Biochemist: The target is a heavy metal-binding domain-containing protein from Bodo saltans, possibly just one domain of it: MGNVPPSGFTLPTQVGRVTVSTRSEPIGAFAVQREVGLVFGSSRAYNSQERGTGPQVHINEALQMMVAEAEKLGANAILSVHVEFKDYGQQWAICQVYGTATLVGPR

The starting design is a 67-residue minibinder: MSRAELEREAVRLEREMARLKRKYGLKLDKPEEPANTDDLPDDAAEAHINQHRDAEVEYLRVQARLA

The two are predicted to dock like this:
């Protein structure tokens, strides 16, 4: 499985108090009030040859770490989120995520 | 930019790097990639990769704060 997001999964739009989006700008009547900076998350290593656990579990684990960092920095949103998978040898992988932590609010 | 201005900027950057090194410790160095994970028992491979993952995330966080 290359760097393509898994089919049948959409990135959640809210994790805890933090809005998560692949877009570089908030939608609707909201605007970026302040950029906080890049934030990162990663799943634990998993066996990519095993069946029974879909990629959603690993994406969610990575998102939780990234969101925790964003909250610690005072952000309420993460924009331009990317999901990537990194292989280690033939049977191990990690899901990595990153994005721009921001403070968004009404225009 | 004049040579004098470049020299002042270099001193300021050196001081900031020293401050950040004290704050973040040795996490300024890029961690080595795991090697030979296919040759290890599953538990050892998983542990080795997770150790690298922890170090890499912290390295990336430090780099992001320095930017």

Where does it sit?

Structural biologist: Its second helix lies across the target's strands, around F40, S42, K86 and Q96, and reaches the helical residues M65 and E69. That helix and the binder loop before it also meet a target loop carrying Y88 and W92. Every structure and outcome here is computed, with nothing measured at the bench.

Biochemist: Does binding get worse or better with N50->Q, V57->L and R61->P in the binder?

Structural biologist: Far worse, by prediction, so the start remains our working design. Binder N50 hydrogen-bonds to the backbone of target A45, V57 touches target M65, and R61 forms a salt bridge with target E69. The mutant has no reliable pose. Proline removes that charge and tends to break helices, making it the likeliest suspect.

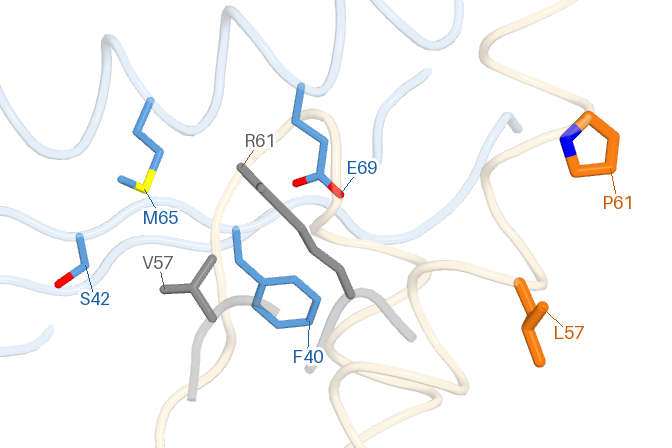
R61->P and V57->L overlaid on the earlier pose near target F40, M65 and E69, with old side chains gray, new ones orange and target residues blue. These views use one predicted model apiece and draw its polar contacts as dashes; the text counts only contacts that most of the models share.

Biochemist: Are E33->K, E56->D and R61->I an upgrade or a downgrade?

Structural biologist: A predicted downgrade. Binder E33 and E56 pair with target K86, and R61 with target E69. The mutations reverse the first charge, shorten the second side chain and remove the third charge. Any could matter, but the mutant's placement is too uncertain to tell.

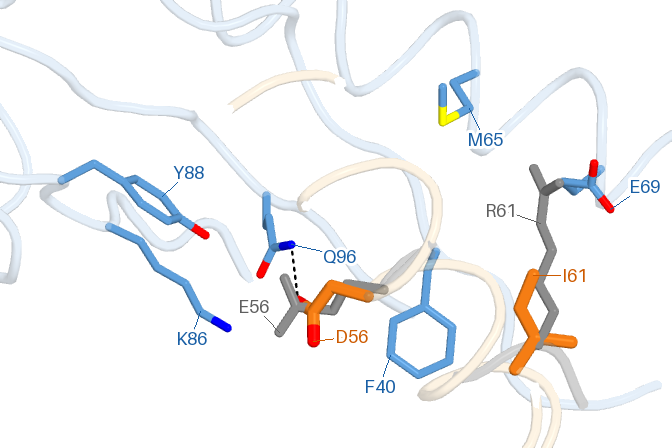
E56->D and R61->I near target E69, K86 and Q96.

Biochemist: Briefly, N36->D with R53->N, and binding?

Structural biologist: The pair is predicted to improve it and enters the working design. Binder R53 bonded to the backbone of target S42 and S43. The shorter asparagine bonds to target S42 and Q96 and rests against I94. Binder D54 gains a salt bridge to target R44, and R61 a bond to the backbone of target F40, while the E33 bridge and V57 packing go. Position 36 makes no lasting contact either way, so I suspect N53, perhaps because a small, neutral residue fits better near the target's arginine.

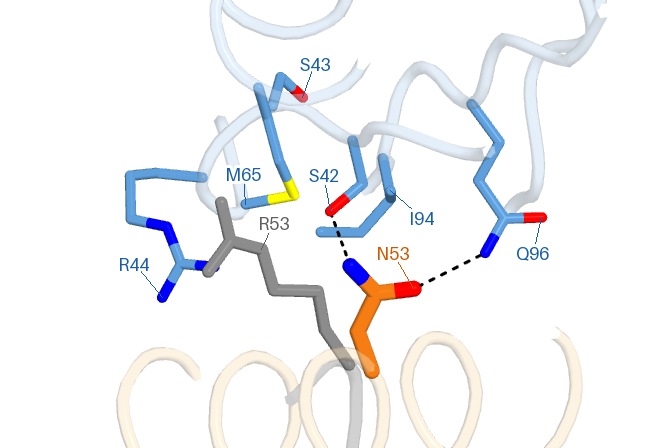
R53->N among target S42, R44, I94 and Q96.

Biochemist: Up, down or flat for D42->E, A45->D and E46->I?

Structural biologist: Up, in the prediction, and all three are kept. The original residues all lay against target W92. Now binder E42 and D45 lose touch, while I46 covers both W92 and target A45. The binder shifts, bringing its L28 instead of P34 onto target Y88 and losing hydrogen bonds from D38 and N53. A hydrocarbon side chain plausibly suits the tryptophan ring better than glutamate, though it is not tested alone.

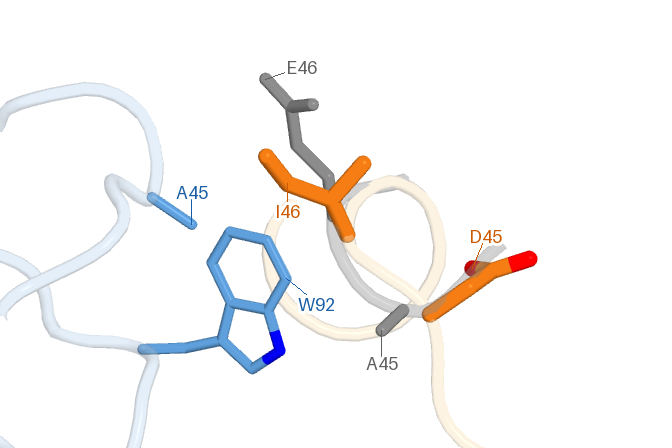
E46->I and A45->D beside target A45 and W92.

Biochemist: Do V57->L and Q63->K reduce affinity?

Structural biologist: No, predicted affinity stays about where it is, and neither is kept. Binder V57 only grazes the target, whereas leucine reaches target G41 and S42, and binder N53 and E56 gain bonds to target Q96. Position 63 stays clear of the interface. The extra contacts bring no evident gain.

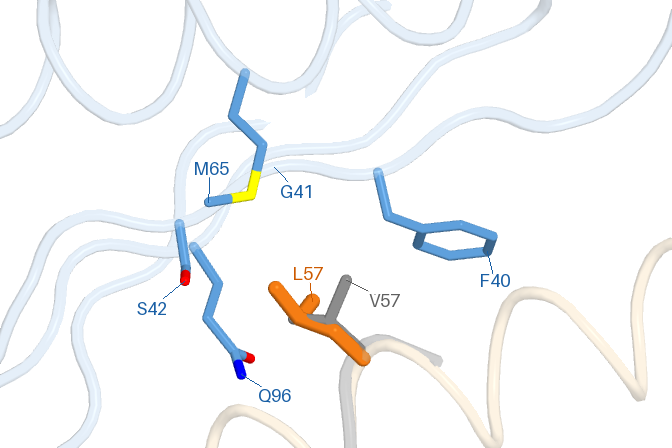
V57->L near target F40, G41, S42 and M65.

Biochemist: Worse or better with D45->A, I46->E and V57->L?

Structural biologist: Worse, the prediction says, so we drop them. The pose moves: binder E42, A45 and E46 all touch target W92, P34 replaces L28 on target Y88, and L57 only brushes the surface. But glutamate at 46 loses the isoleucine's contact with target A45, which fits the idea that this spot prefers a nonpolar residue.

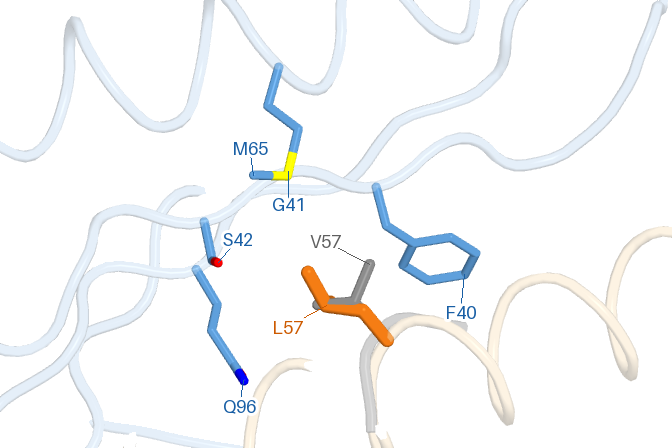
V57->L beside target F40, G41, S42 and M65.

Biochemist: N50->H with R61->H: upgrade or downgrade?

Structural biologist: A large computed downgrade. Binder H50 keeps the bond to the backbone of target A45 and adds one to target R44, but binder D54 loses its bridge to that arginine. H61 still touches target E69, without the salt bridge or the bond to target F40's backbone. Histidine is shorter than arginine and mostly uncharged, so the lost charge pairs are a plausible cause.

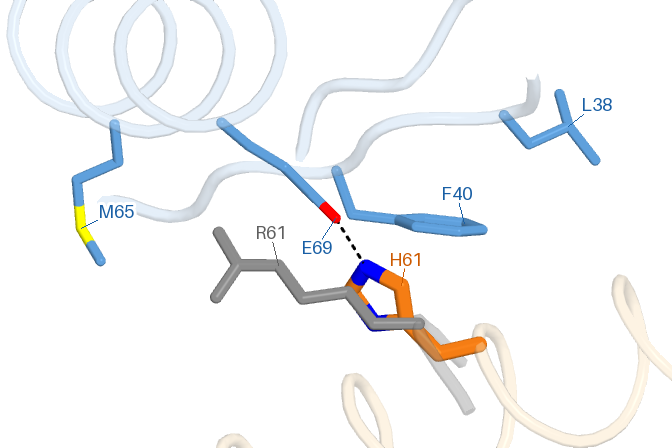
R61->H near target L38, F40 and E69.

Biochemist: In brief, what do K27->R and K30->I do to binding?

Structural biologist: No real effect is predicted, so the lysines stay. In the binder's loop, K27 rests on target G89, which arginine scarcely reaches. K30 skims target D87, while isoleucine settles against target Q90. One small contact seems to be traded for another.

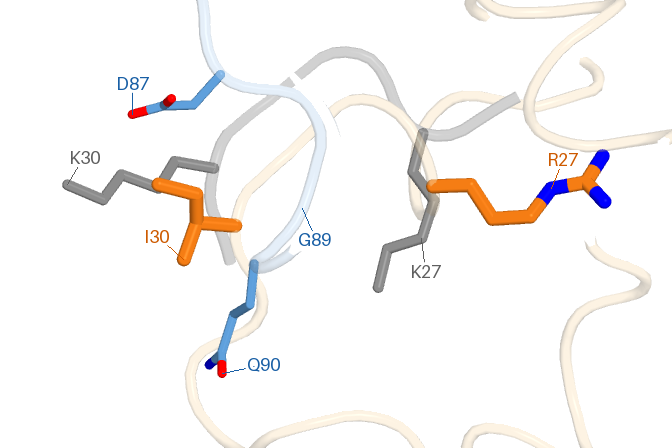
K27->R and K30->I near target D87, G89 and Q90, with the old binder overlaid on the new pose.

Biochemist: K30->N, N50->S and D54->W: up, down or flat?

Structural biologist: Sharply down, as modelled, with no dependable pose. Binder K30 was marginal, but N50 bonded to the backbone of target A45 and leaned on target R44, the partner of binder D54. Serine may fall short, and tryptophan puts a bulky ring where a complementary charge was. I cannot separate their effects.

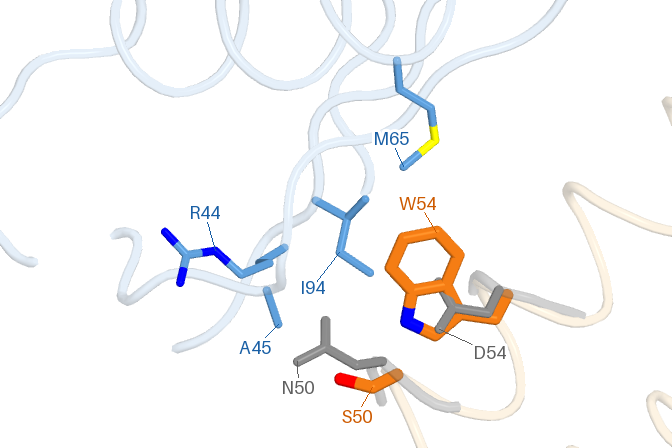
N50->S and D54->W near target R44 and A45.

Biochemist: Do L40->M and L60->M lower affinity?

Structural biologist: No, they are expected to leave it much as it is, and we keep the leucines. Binder position 40 has no stable contact either way. At 60, methionine lies on target F40 as leucine does, so either nonpolar chain seems acceptable. Binder N53 and E56 again pick up bonds to target Q96 without clear benefit.

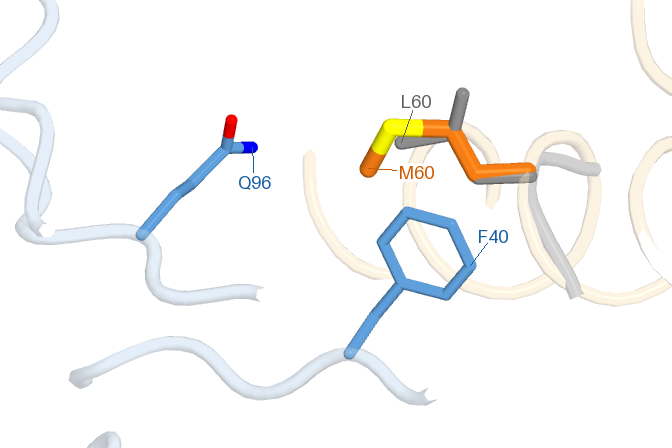
L60->M near target F40 and Q96.

Biochemist: Is binding worse or better with A35->P and V57->L?

Structural biologist: Most likely neither, by prediction, so the working design stands. Binder P35 still touches target Q90 but loses alanine's backbone hydrogen bond to it. Leucine at 57 again reaches target G41 and S42. The effects may be small, or may cancel.

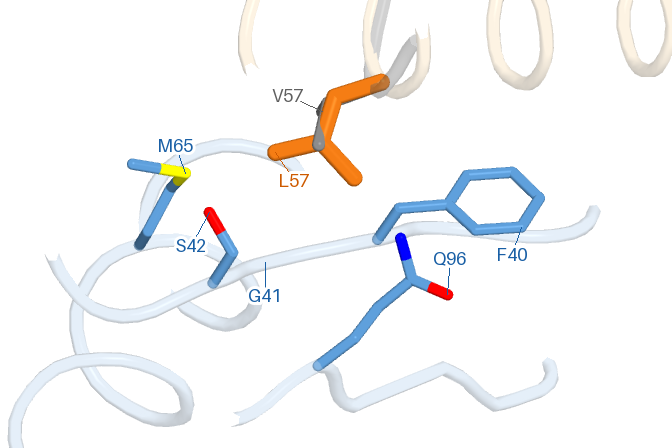
V57->L among target F40, G41, S42 and Q96.

Biochemist: Would you call P41->D, E56->Q and V57->L an upgrade or a downgrade?

Structural biologist: A predicted upgrade, and all three carry forward. Binder position 41 stays off the target. Q56 hydrogen-bonds to target K86 in place of the salt bridge, so a charge there appears dispensable. L57 now nestles against target F40, G41, S42 and M65, where valine hardly reached. That fuller fit may help, but leucine gave no gain in earlier combinations, so the credit belongs to the set.

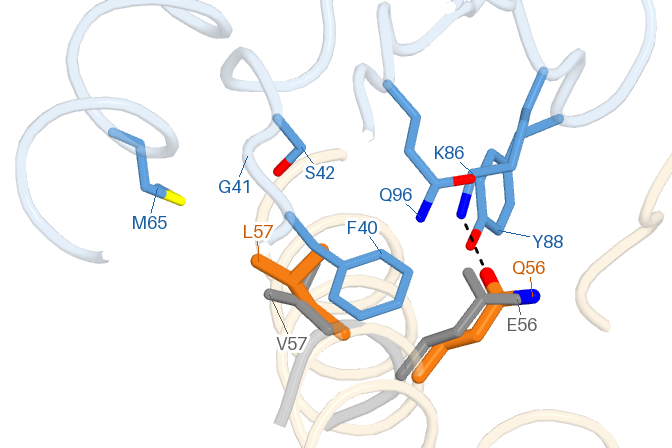
V57->L and E56->Q near target F40, S42, M65 and K86.

Biochemist: Briefly, L40->P with L57->T?

Structural biologist: No appreciable effect on predicted binding, and neither is adopted. Binder position 40 remains out of contact. Threonine only skims the patch that L57 filled, and binder A64 loses touch with target F40. The contacts do not explain why this costs so little, and it cautions against overrating leucine.

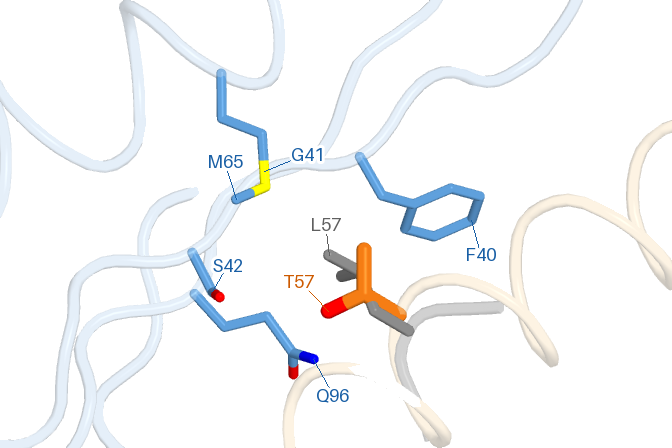
L57->T near target F40, G41, S42 and M65.

Biochemist: Up, down or flat with D54->N, Q56->F and L57->N?

Structural biologist: Far down in the prediction, which finds no convincing pose. Binder N54 lacks the charge that paired with target R44, F56 cannot make glutamine's hydrogen bond to target K86, and N57 puts an amide by the greasy target F40 and M65. Each is a plausible cost.

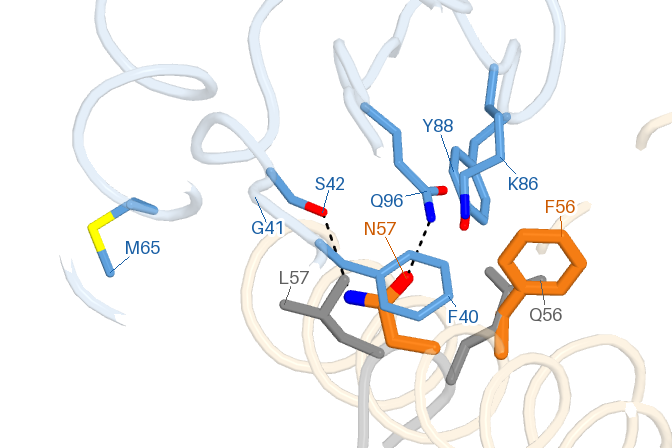
L57->N and Q56->F near target F40, M65, K86 and Q96.

Biochemist: Do E42->D and D45->A reduce affinity?

Structural biologist: No, they raise predicted affinity greatly and join the working design. Both restore starting residues, and both go from no steady contact to lying on target W92, now alongside binder I46. The pose shifts. Binder K27, L28 and K30 let go, while P34 meets target Y88, D36 meets target G89, and T37 bonds to Y88 backbone to backbone. Alanine at 45 also appeared in a poorer mutant with glutamates at 42 and 46, so I infer that the combination around the tryptophan matters.

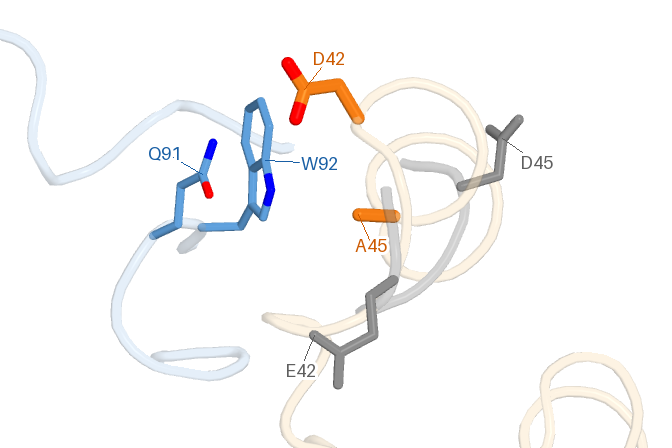
E42->D and D45->A beside target Q91 and W92, with the old binder overlaid on the new pose.

Biochemist: Worse or better with P34->L, D42->E and N53->P?

Structural biologist: Much worse, by prediction, and they are discarded. Binder P34 sat on target Y88, D42 on target W92, and N53 bonded to target S42 beside I94. No trustworthy pose remains. Proline in mid-helix probably disrupts that arrangement, though the other mutations may contribute.

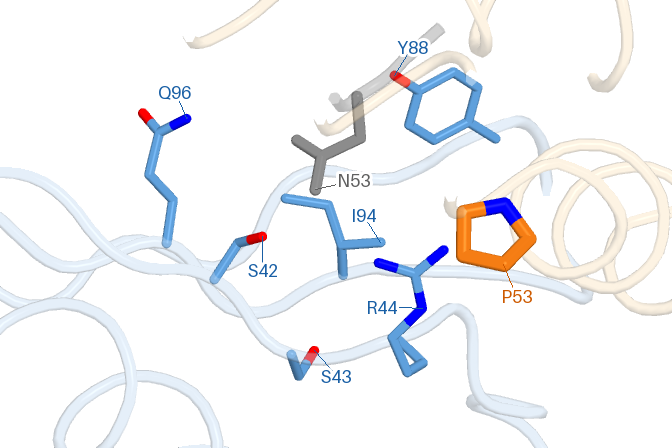
N53->P overlaid on the earlier pose near target S42, I94 and Q96.

Biochemist: Which design comes out best overall?

Structural biologist: The one carrying N36->D, P41->D, E46->I, R53->N, E56->Q and V57->L relative to the start: MSRAELEREAVRLEREMARLKRKYGLKLDKPEEPADTDDLDDDAAIAHINQHNDAQLEYLRVQARLA

It is predicted to bind far better than the starting design, with a confidently modelled interface.

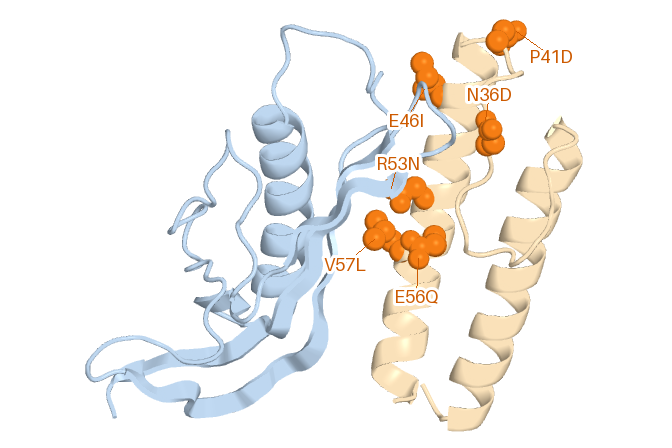
The whole final complex, with the target pale blue, the binder pale orange and side chains that differ from the start as orange spheres.

Biochemist: So what does this target want from a binder?

Structural biologist: The predictions favor covering target W92 with a short aspartate at binder 42, alanine at 45 and isoleucines at 46 and 49. Target Y88 is held by binder P34, T37, H48, I49 and H52, while D36 and D38 lie along the same target loop.

In the middle, they favor neutral amides: binder N50 for the backbone of target A45, N53 for target S42, and Q56, which ends up bonded to target Q96. Binder L57 lies over target G41 and S42, though threonine was tolerated, and nonpolar L60 and A64 cover target F40.

Keep an acid at binder 54 for target R44 and arginine at 61 for target E69, and avoid prolines within the binding helix. Every mutant that replaced N50, D54 or R61, or put proline in that helix, is predicted to bind worse, although each carried other mutations too.